# Fitting a minibinder to thioredoxin

The binder covers a largely nonpolar patch of alanine, proline and methionine side chains, bordered by charged residues. This surface belongs to thioredoxin from Alphaproteobacteria, and its partner is a helical minibinder of 70 residues.

Target sequence: MSETCQIVCGHCGRTNRLPAERAPEAARCGVCHQALFTGHPIEVDEEGFQRHVANNEIPVLVDVWAPWCGPCRAMAPMYERAARELEPKVRLLKLNSDNTPNLSSRLNITGIPTLLLMRGGREVARHAGAMDARSIVAWTQAGLTDS

Starting binder sequence: MSERERRRRAAGYLAGQEPLTEEEERLYEALERADERIQRYMDRNGATPAAEALLDRLHDIMFYYFGRRR

Here is the predicted structure of the unmutated complex.
Amino acid sequence: MSETCQIVCGHCGRTNRLPAERAPEAARCGVCHQALFTGHPIEVDEEGFQRHVANNEIPVLVDVWAPWCGPCRAMAPMYERAARELEPKVRLLKLNSDNTPNLSSRLNITGIPTLLLMRGGREVARHAGAMDARSIVAWTQAGLTDS
Amino acid sequence: MSERERRRRAAGYLAGQEPLTEEEERLYEALERADERIQRYMDRNGATPAAEALLDRLHDIMFYYFGRRR
Repeated sequence: MSETCQIVCGHCGRTNRLPAERAPEAARCGVCHQALFTGHPIEVDEEGFQRHVANNEIPVLVDVWAPWCGPCRAMAPMYERAARELEPKVRLLKLNSDNTPNLSSRLNITGIPTLLLMRGGREVARHAGAMDARSIVAWTQAGLTDS
Repeated sequence: MSERERRRRAAGYLAGQEPLTEEEERLYEALERADERIQRYMDRNGATPAAEALLDRLHDIMFYYFGRRR
């Protein structure tokens, strides 16, 4: 098995390869020198979504949301809390569906908030509706063991 | 109605939530301002367990009253 892991930088988008055993809090992007994991989700547009899903060798969790959606706004702090627990084993993204109609259509997003769990460039699970932080973490972990 | 508006309405319906009323929006915005002020306080003065607990409770209240039905 590979002793390294490919990680997309949340700040500059550069792909980095890390030793699997390196402490994540010490890992920095080789190009922009920002931390690769900050404990926070990364806001992305369609290009950023594609880059993270295609090039991360860790699972990617995506919160598909919109500013007008009350449950989405209420879930945002729960998603932040989940990021602190799930990183560095999972990359967490936020995708504003108002700004990405073509991508949201291709992903067949019919309601928000929707969580998508991506692995190896493919969707392995999704959940429609808001969840608290504990539920987000448990749901994500379950999806990774079943795939 | 635009494609964006149709998607927004459908998403709200499927999530089991209505858009916030004007009063609910103002209340939620006040809570968001409180959230921001607590975070700034912690940035200037250092995070304490008490301040972090306050922030966590605020987020739980916001989730309970504005987020999920269950």

All structures and outcomes here are computed rather than measured, so every effect on binding is a prediction.

At the start, the binder's helix 2 lies against target Arg73 and Ala74, while helix 3 meets target residues including Pro77, Met78 and Arg81. Each variant makes replacements in the incumbent, the best binder so far, and is compared with it. Residues belong to the binder unless marked as the target's.

## 1. F66E

Phe66, in helix 3, grazes target Pro71. Does F66E strengthen or weaken the complex?

It is predicted to weaken it, and the starting design stays. No reliable pose emerges, so new contacts are unknown. A carboxylate may be poorly suited to the nonpolar surroundings of a proline ring.

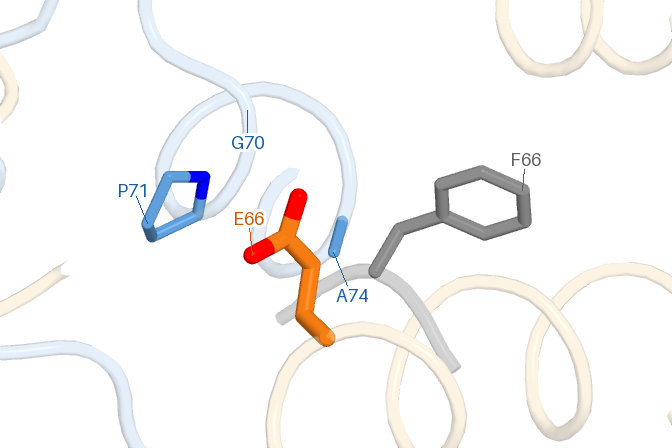
F66E is shown with the old side chain in gray, the new one in orange, and target Gly70, Pro71 and Ala74 in blue. These views use one predicted model apiece and draw its polar contacts as dashes; only those that persist from model to model count as bonds in the text.

## 2. L14H

Leu14, in a loop, brushes target Thr110. Is the L14H variant a better binder than the incumbent?

No, they are predicted to be on par, and leucine stays. His14 finds no lasting contact, which suggests that the original touch contributes little.

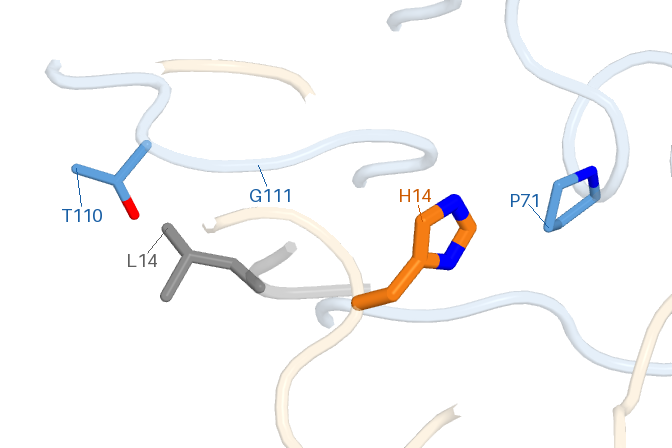
L14H is shown with target Pro71, Thr110 and Gly111.

## 3. A11N

Ala11, in helix 1, has no stable contact with the target. How does A11N change binding?

It leaves predicted binding as is and is not kept. Asn11 rests against target Trp68, but an added contact need not bring a gain, perhaps because the amide must shed water to make it.

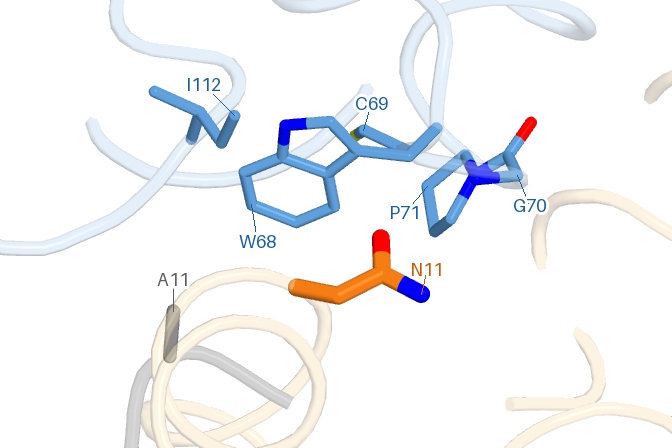
A11N is shown near target Trp68, Cys69 and Ile112, with the old binder laid onto the new pose.

## 4. R7Q/D60I/M62Q/F66Y

Arg7, in helix 1, has no regular target partner. In helix 3, Asp60 forms a salt bridge with target Arg81, while Met62 and Phe66 skim target Ala74 and Pro71, respectively. Does R7Q/D60I/M62Q/F66Y strengthen or weaken the complex?

It weakens the modelled complex and is discarded. The pose is too uncertain to read. Isoleucine cannot keep the salt bridge, a plausible cost, but no replacement can be blamed individually.

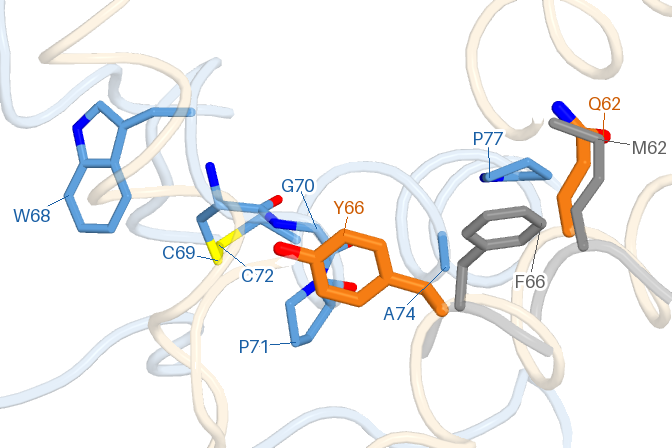
F66Y and M62Q are shown near target Pro71, Ala74 and Pro77, with the variant laid onto the earlier design's pose.

## 5. A15P/G16A/Q39K/G67A

Loop residues Ala15 and Gly16 and helix 2's Gln39 make no lasting target contact, while Gly67, in the terminal loop, grazes target Pro71 and Ala74. Is A15P/G16A/Q39K/G67A a better binder than the incumbent?

Yes, it is predicted to bind better and becomes the incumbent. The pose shifts: Pro15 brushes target Gly111 and Ile112, Ala16 sits against target Ala128, and Ala67 meets target Pro71. Lys39 finds no partner. Adding proline and removing glycines may stiffen the loops while supplying nonpolar surface, though the credit belongs to the whole set.

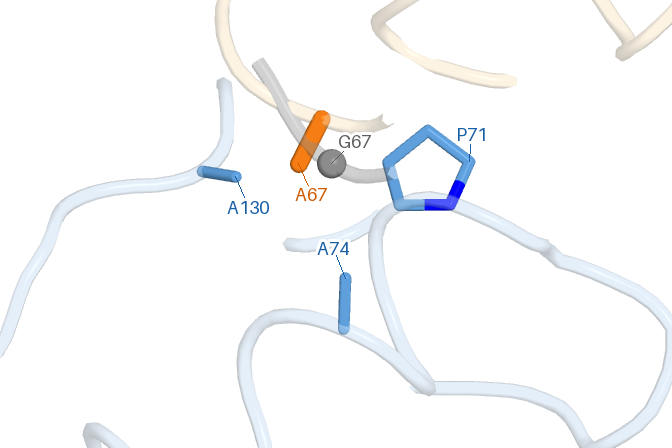
G67A is shown with target Pro71, Ala74 and Ala130.

## 6. L14P

Leu14 now shares a backbone-to-backbone hydrogen bond with target Thr110. What does L14P do to binding?

Computed binding stays about the same, so the incumbent remains. Pro14 lies against target Thr110 and Gly111 without that bond. Proline has no backbone NH to donate, but its ring's packing may make up for any loss.

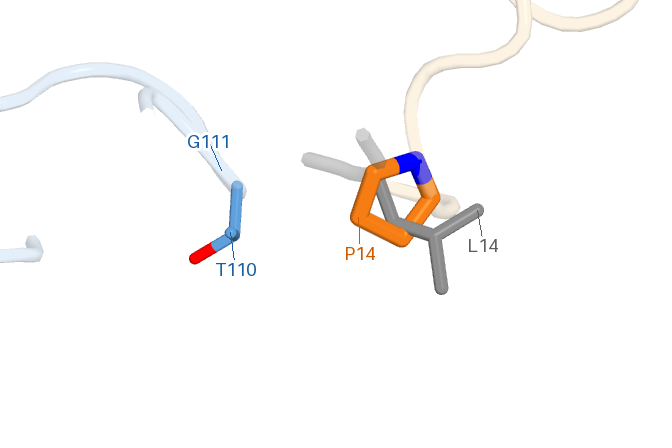
L14P is shown with target Thr110 and Gly111.

## 7. Y28F

Tyr28, in helix 2, rests on target Ala74 and hydrogen-bonds to its backbone. Does Y28F strengthen or weaken the complex?

It strengthens the predicted complex and is carried forward. Phe28 covers target Arg73 and Ala74, while Phe63 loses its packing against the latter. Only a hydroxyl has been removed, so its hydrogen bond may not repay the cost of taking a polar group out of water.

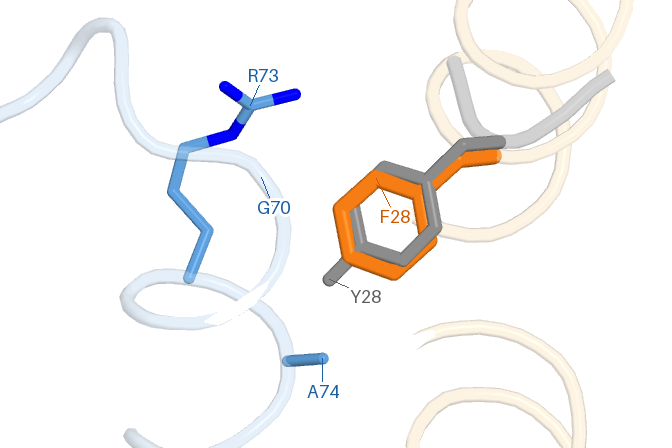
Y28F is shown with target Gly70, Arg73 and Ala74.

## 8. L14M

Leu14 still has its backbone hydrogen bond to target Thr110. Does L14M make a better binder?

No, the two are expected to bind about equally, and leucine stays. Met14 only skims target Thr110, Gly111 and Ile112, while Arg8 gains a salt bridge with target Asp98. These changes may cancel, or each may matter little.

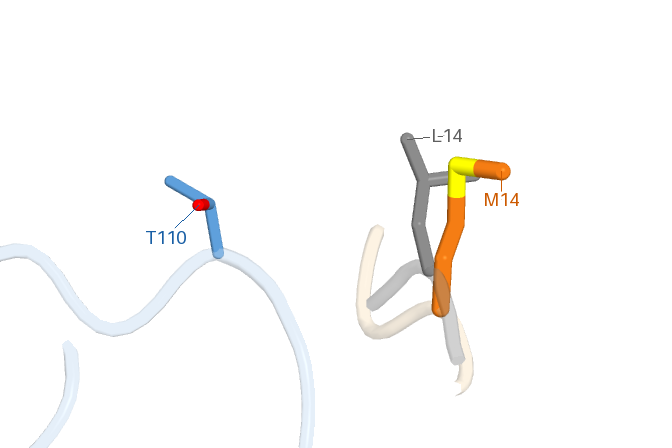
L14M is shown with target Thr110.

## 9. L20F

Leu20, in a loop, just reaches target Gly70. How does L20F change binding?

It boosts predicted binding and joins the incumbent. Phe20 settles onto target Gly70 and Pro71, although Tyr13 loses contact with target Ile109. Glycine leaves its backbone exposed and proline offers a nonpolar ring, a surface that probably suits a broad aromatic face better than branched leucine.

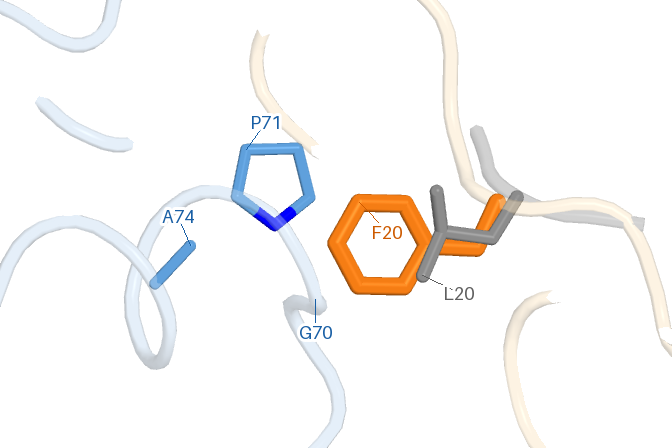
L20F is shown with target Gly70, Pro71 and Ala74.

## 10. L14P

In this incumbent, Leu14 lightly touches target Thr110, Gly111 and Ile112. Does L14P strengthen or weaken the complex now?

It does neither in the prediction and is not adopted. Pro14 makes the same glancing contacts. With histidine, methionine and proline all tolerated, this side chain seems to matter little.

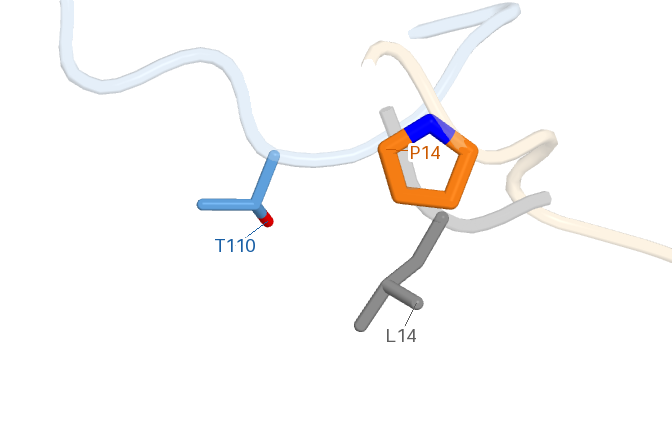
L14P is shown with target Thr110.

## 11. A16G/F20L/F28Y/H59Q

Ala16 now nestles against target Ile112 and Ala128, with a hydrogen bond joining its backbone to that of target Ile112. Phe20 covers target Gly70 and Pro71, Phe28 covers target Arg73 and Ala74, and helix 3's His59 rests on target Pro77. Is A16G/F20L/F28Y/H59Q a better binder than the incumbent?

No, it is predicted to be far poorer and is dropped. Gly16 and Leu20 disengage, Tyr13 leaves target Trp68, and Gln17 leaves target Pro71 and Ala130. Tyr28 and Gln59 keep the packing, and hydrogen bonds even appear: Tyr28 to the backbone of target Arg73 and Ala74, Gln59 to target Arg81, and Arg68 to the backbone of target Ala130. These apparently cannot offset undoing several earlier replacements.

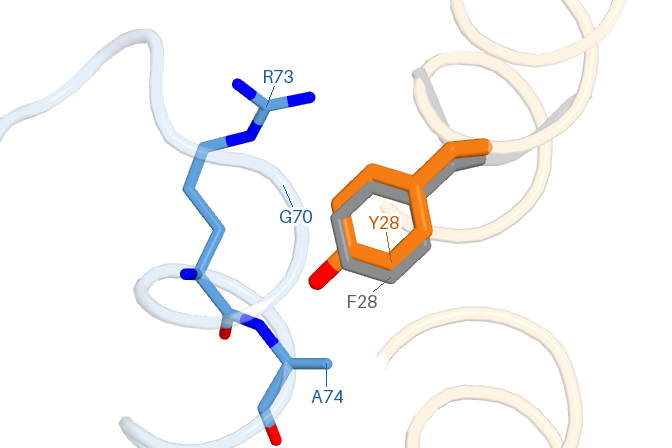
F28Y is shown with target Gly70, Arg73 and Ala74.

## 12. S2D/A16G/E32F/F63Y

Ser2, near the chain's start, has no target partner. Ala16 holds target Ile112 and Ala128, and helix 2's Glu32 pairs with target Arg73. Helix 3's Phe63 sits among target Met75, Met78, Ala130, Met131 and Asp132. How does S2D/A16G/E32F/F63Y affect binding?

It severely erodes predicted binding, and the incumbent stands. Asp2, Gly16 and Phe32 make no lasting contact. Tyr63 hydrogen-bonds to the backbone of target Asp132 but loses target Met75. Gly12 gains a backbone hydrogen bond with target Ile112, while Gln17 loses its bond to target Ala130. The loosened loop, missing salt bridge and added hydroxyl could each contribute.

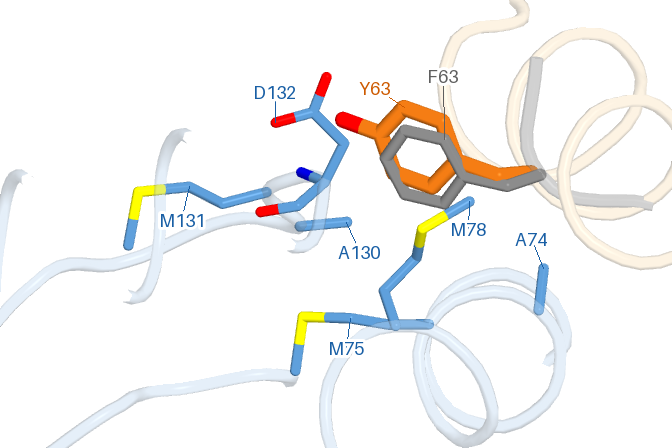
F63Y is shown with target Met75, Met78, Ala130, Met131 and Asp132.

## 13. Y65V

Tyr65, in helix 3, makes no persistent target contact. Does Y65V strengthen or weaken the complex?

Neither, by prediction, so tyrosine stays. Val65 is equally uninvolved, which probably explains the tie, although Asp56 gains packing against target Arg81.

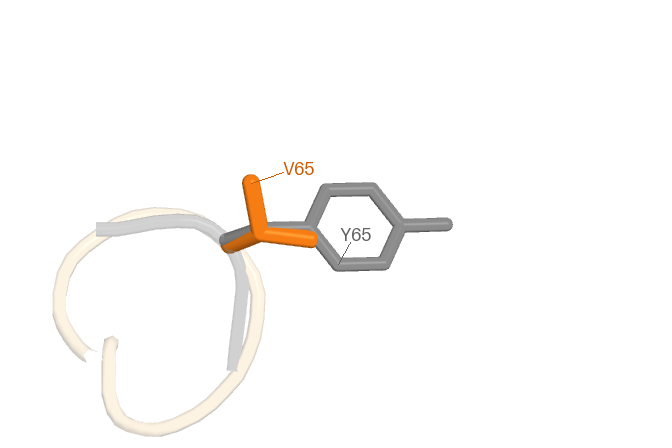
Y65V is shown with no target residue close enough to draw.

## 14. F63R

Phe63 lies against target Met75, Met78, Ala130, Met131 and Asp132. Is the F63R variant a better binder?

No, it is predicted to be much poorer and is rejected. No dependable pose is found. Although target Asp132 might seem a partner for arginine, the site is mostly nonpolar, and exchanging an aromatic ring for a charge among methionines is probably costly.

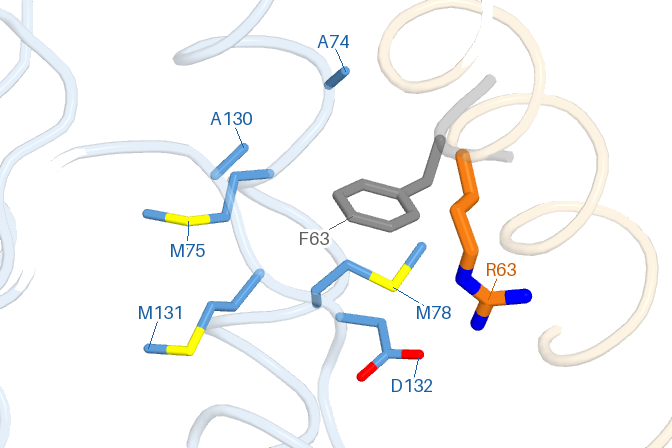
F63R is shown with target Met75, Met78, Ala130, Met131 and Asp132.

## 15. F20L/F28Y/D35E/A67G

Phe20 rests on target Gly70 and Pro71, and Phe28 on target Arg73 and Ala74. Helix 2's Asp35 has no target partner, and Ala67 now grazes target Ala74 and Ala130. What does F20L/F28Y/D35E/A67G do to binding?

It sharply erodes computed binding and is not kept. Leu20 merely brushes target Gly70, Tyr28 regains its hydrogen bond to target Ala74, and Glu35 remains unengaged. Gly67 skims target Pro71, Ala74 and Ala130, while Tyr64 loses packing against target Asp132. F20L and F28Y each reverse an isolated gain, making them likely contributors, though their shares are unknown.

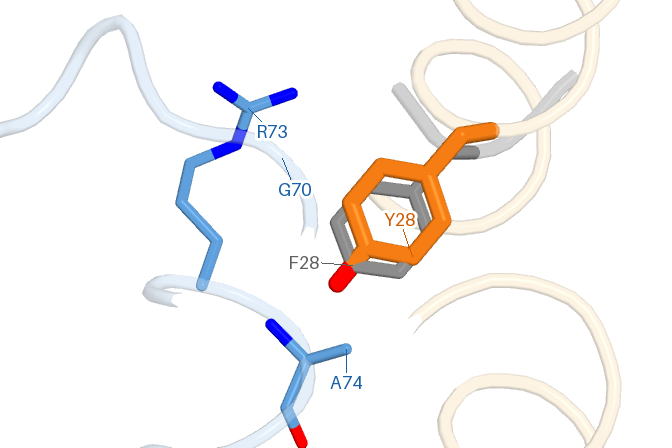
F28Y is shown beside target Gly70, Arg73 and Ala74.

## 16. N45H

Asn45, in helix 2, has no stable target contact. Does N45H strengthen or weaken the complex?

It is expected to do neither, and asparagine stays. His45 also lacks a partner, so its ring presumably goes unfelt by the target.

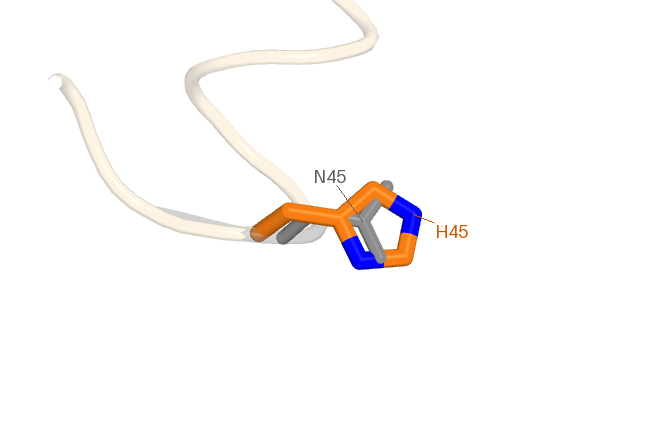
N45H is shown with no target residue within drawing range.

## 17. R4K/Y13F/A16D/E25I

Helix 1's Arg4 leans on target Trp68, near the like charge of target Arg73. Loop residue Tyr13 contacts target Trp68 and Ser97, Ala16 holds target Ile112 and Ala128, and helix 2's Glu25 forms a salt bridge with target Arg73. Is R4K/Y13F/A16D/E25I a better binder than the incumbent?

No, its predicted binding is far worse, and the incumbent remains. The pose shifts, leaving Lys4, Asp16 and Ile25 without lasting contacts. Phe13 meets target Trp68, Gly111 and Ile112, and Ala10 gains a backbone hydrogen bond with target Gly70. Gln17 loses target Pro71 and Ala130, and Phe20 loses target Gly70. A charge at the nonpolar site of position 16 and the broken salt bridge are plausible causes, neither tested alone.

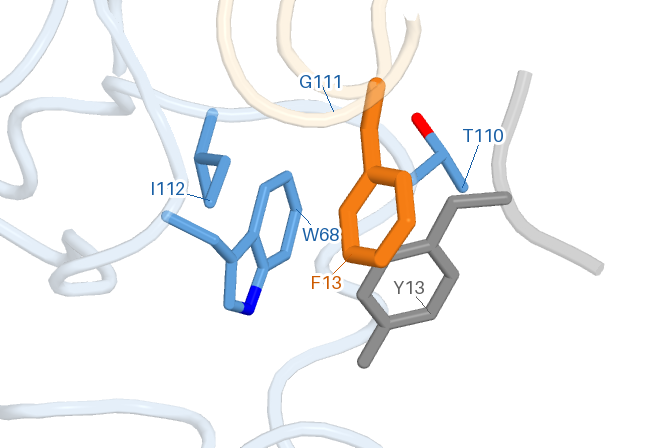
Y13F is shown near target Trp68, Gly111 and Ile112, with the old binder laid onto the new pose.

## 18. D43R

Asp43, in helix 2, has no regular target partner. How does D43R change binding?

It leaves modelled binding essentially unchanged and is not adopted. Arg43 finds no partner either, so the reversed charge is probably too remote to matter.

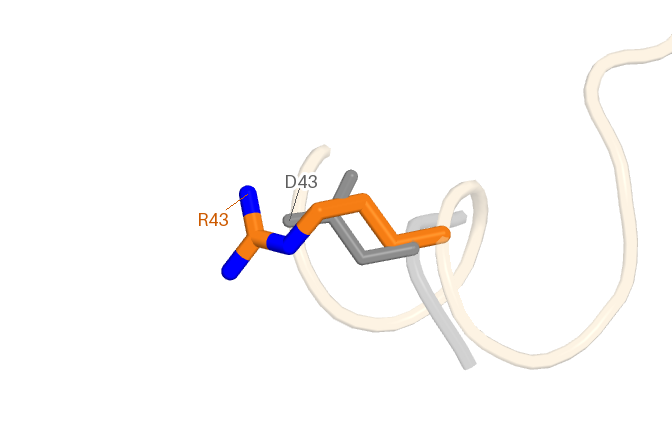
D43R is shown with no target residue near enough to include.

## 19. A51L

Ala51, in helix 3, makes no sustained target contact. Does A51L strengthen or weaken the complex?

It does neither in the prediction, and alanine stays. Leu51 does not engage the target, so its extra nonpolar surface apparently goes unused.

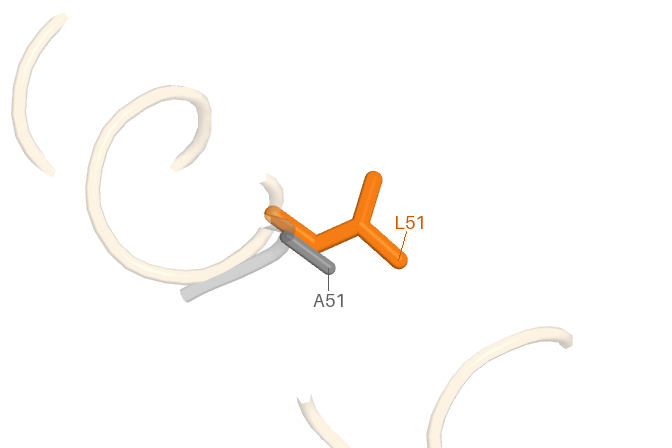
A51L is shown with no target residue close enough to appear.

## What this target wants from a binder

The best design comes from variant 9 and carries A15P/G16A/L20F/Y28F/Q39K/G67A. It is predicted to bind far better than the start, with a confidently modelled interface.

Final binder sequence: MSERERRRRAAGYLPAQEPFTEEEERLFEALERADERIKRYMDRNGATPAAEALLDRLHDIMFYYFARRR

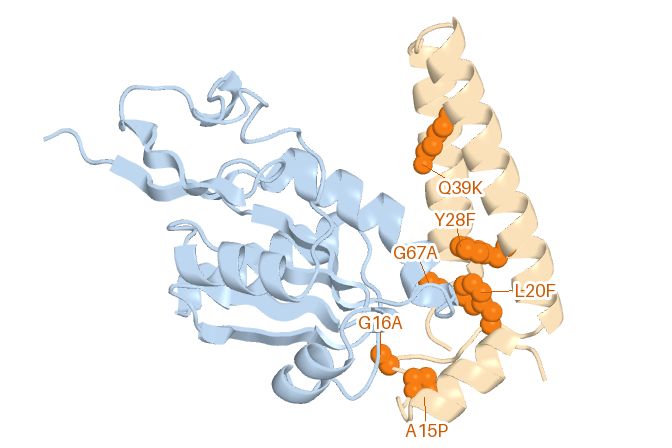
The whole final complex is shown with the target in pale blue, the binder in pale orange, and side chains that differ from the start as orange spheres.

The predictions favor phenylalanine at position 20 over target Gly70 and Pro71, at 28 against target Arg73 and Ala74, and at 63 among the target's methionines. A single replacement supports each choice, against leucine, tyrosine and arginine, respectively.

On the less direct evidence of grouped replacements, they favor a small nonpolar residue at 16, beside target Ile112 and Ala128, along with Pro15 and Ala67. Acidic side chains seem to suit the border, where Glu25 and Glu32 pair with target Arg73 and Asp60 with target Arg81. The modelled interface also includes Arg4, Arg8 and Tyr13 on target Trp68, Gln17 at target Pro71 and Ala130, His59 on target Pro77, and Tyr64 at target Asp132.

The predictions argue against arginine at 63, glutamate at 66, probably glycine or aspartate at 16, and trading nonpolar packing for extra hydrogen bonds. The replacements tried at 11, 14, 43, 45, 51 and 65 make little predicted difference.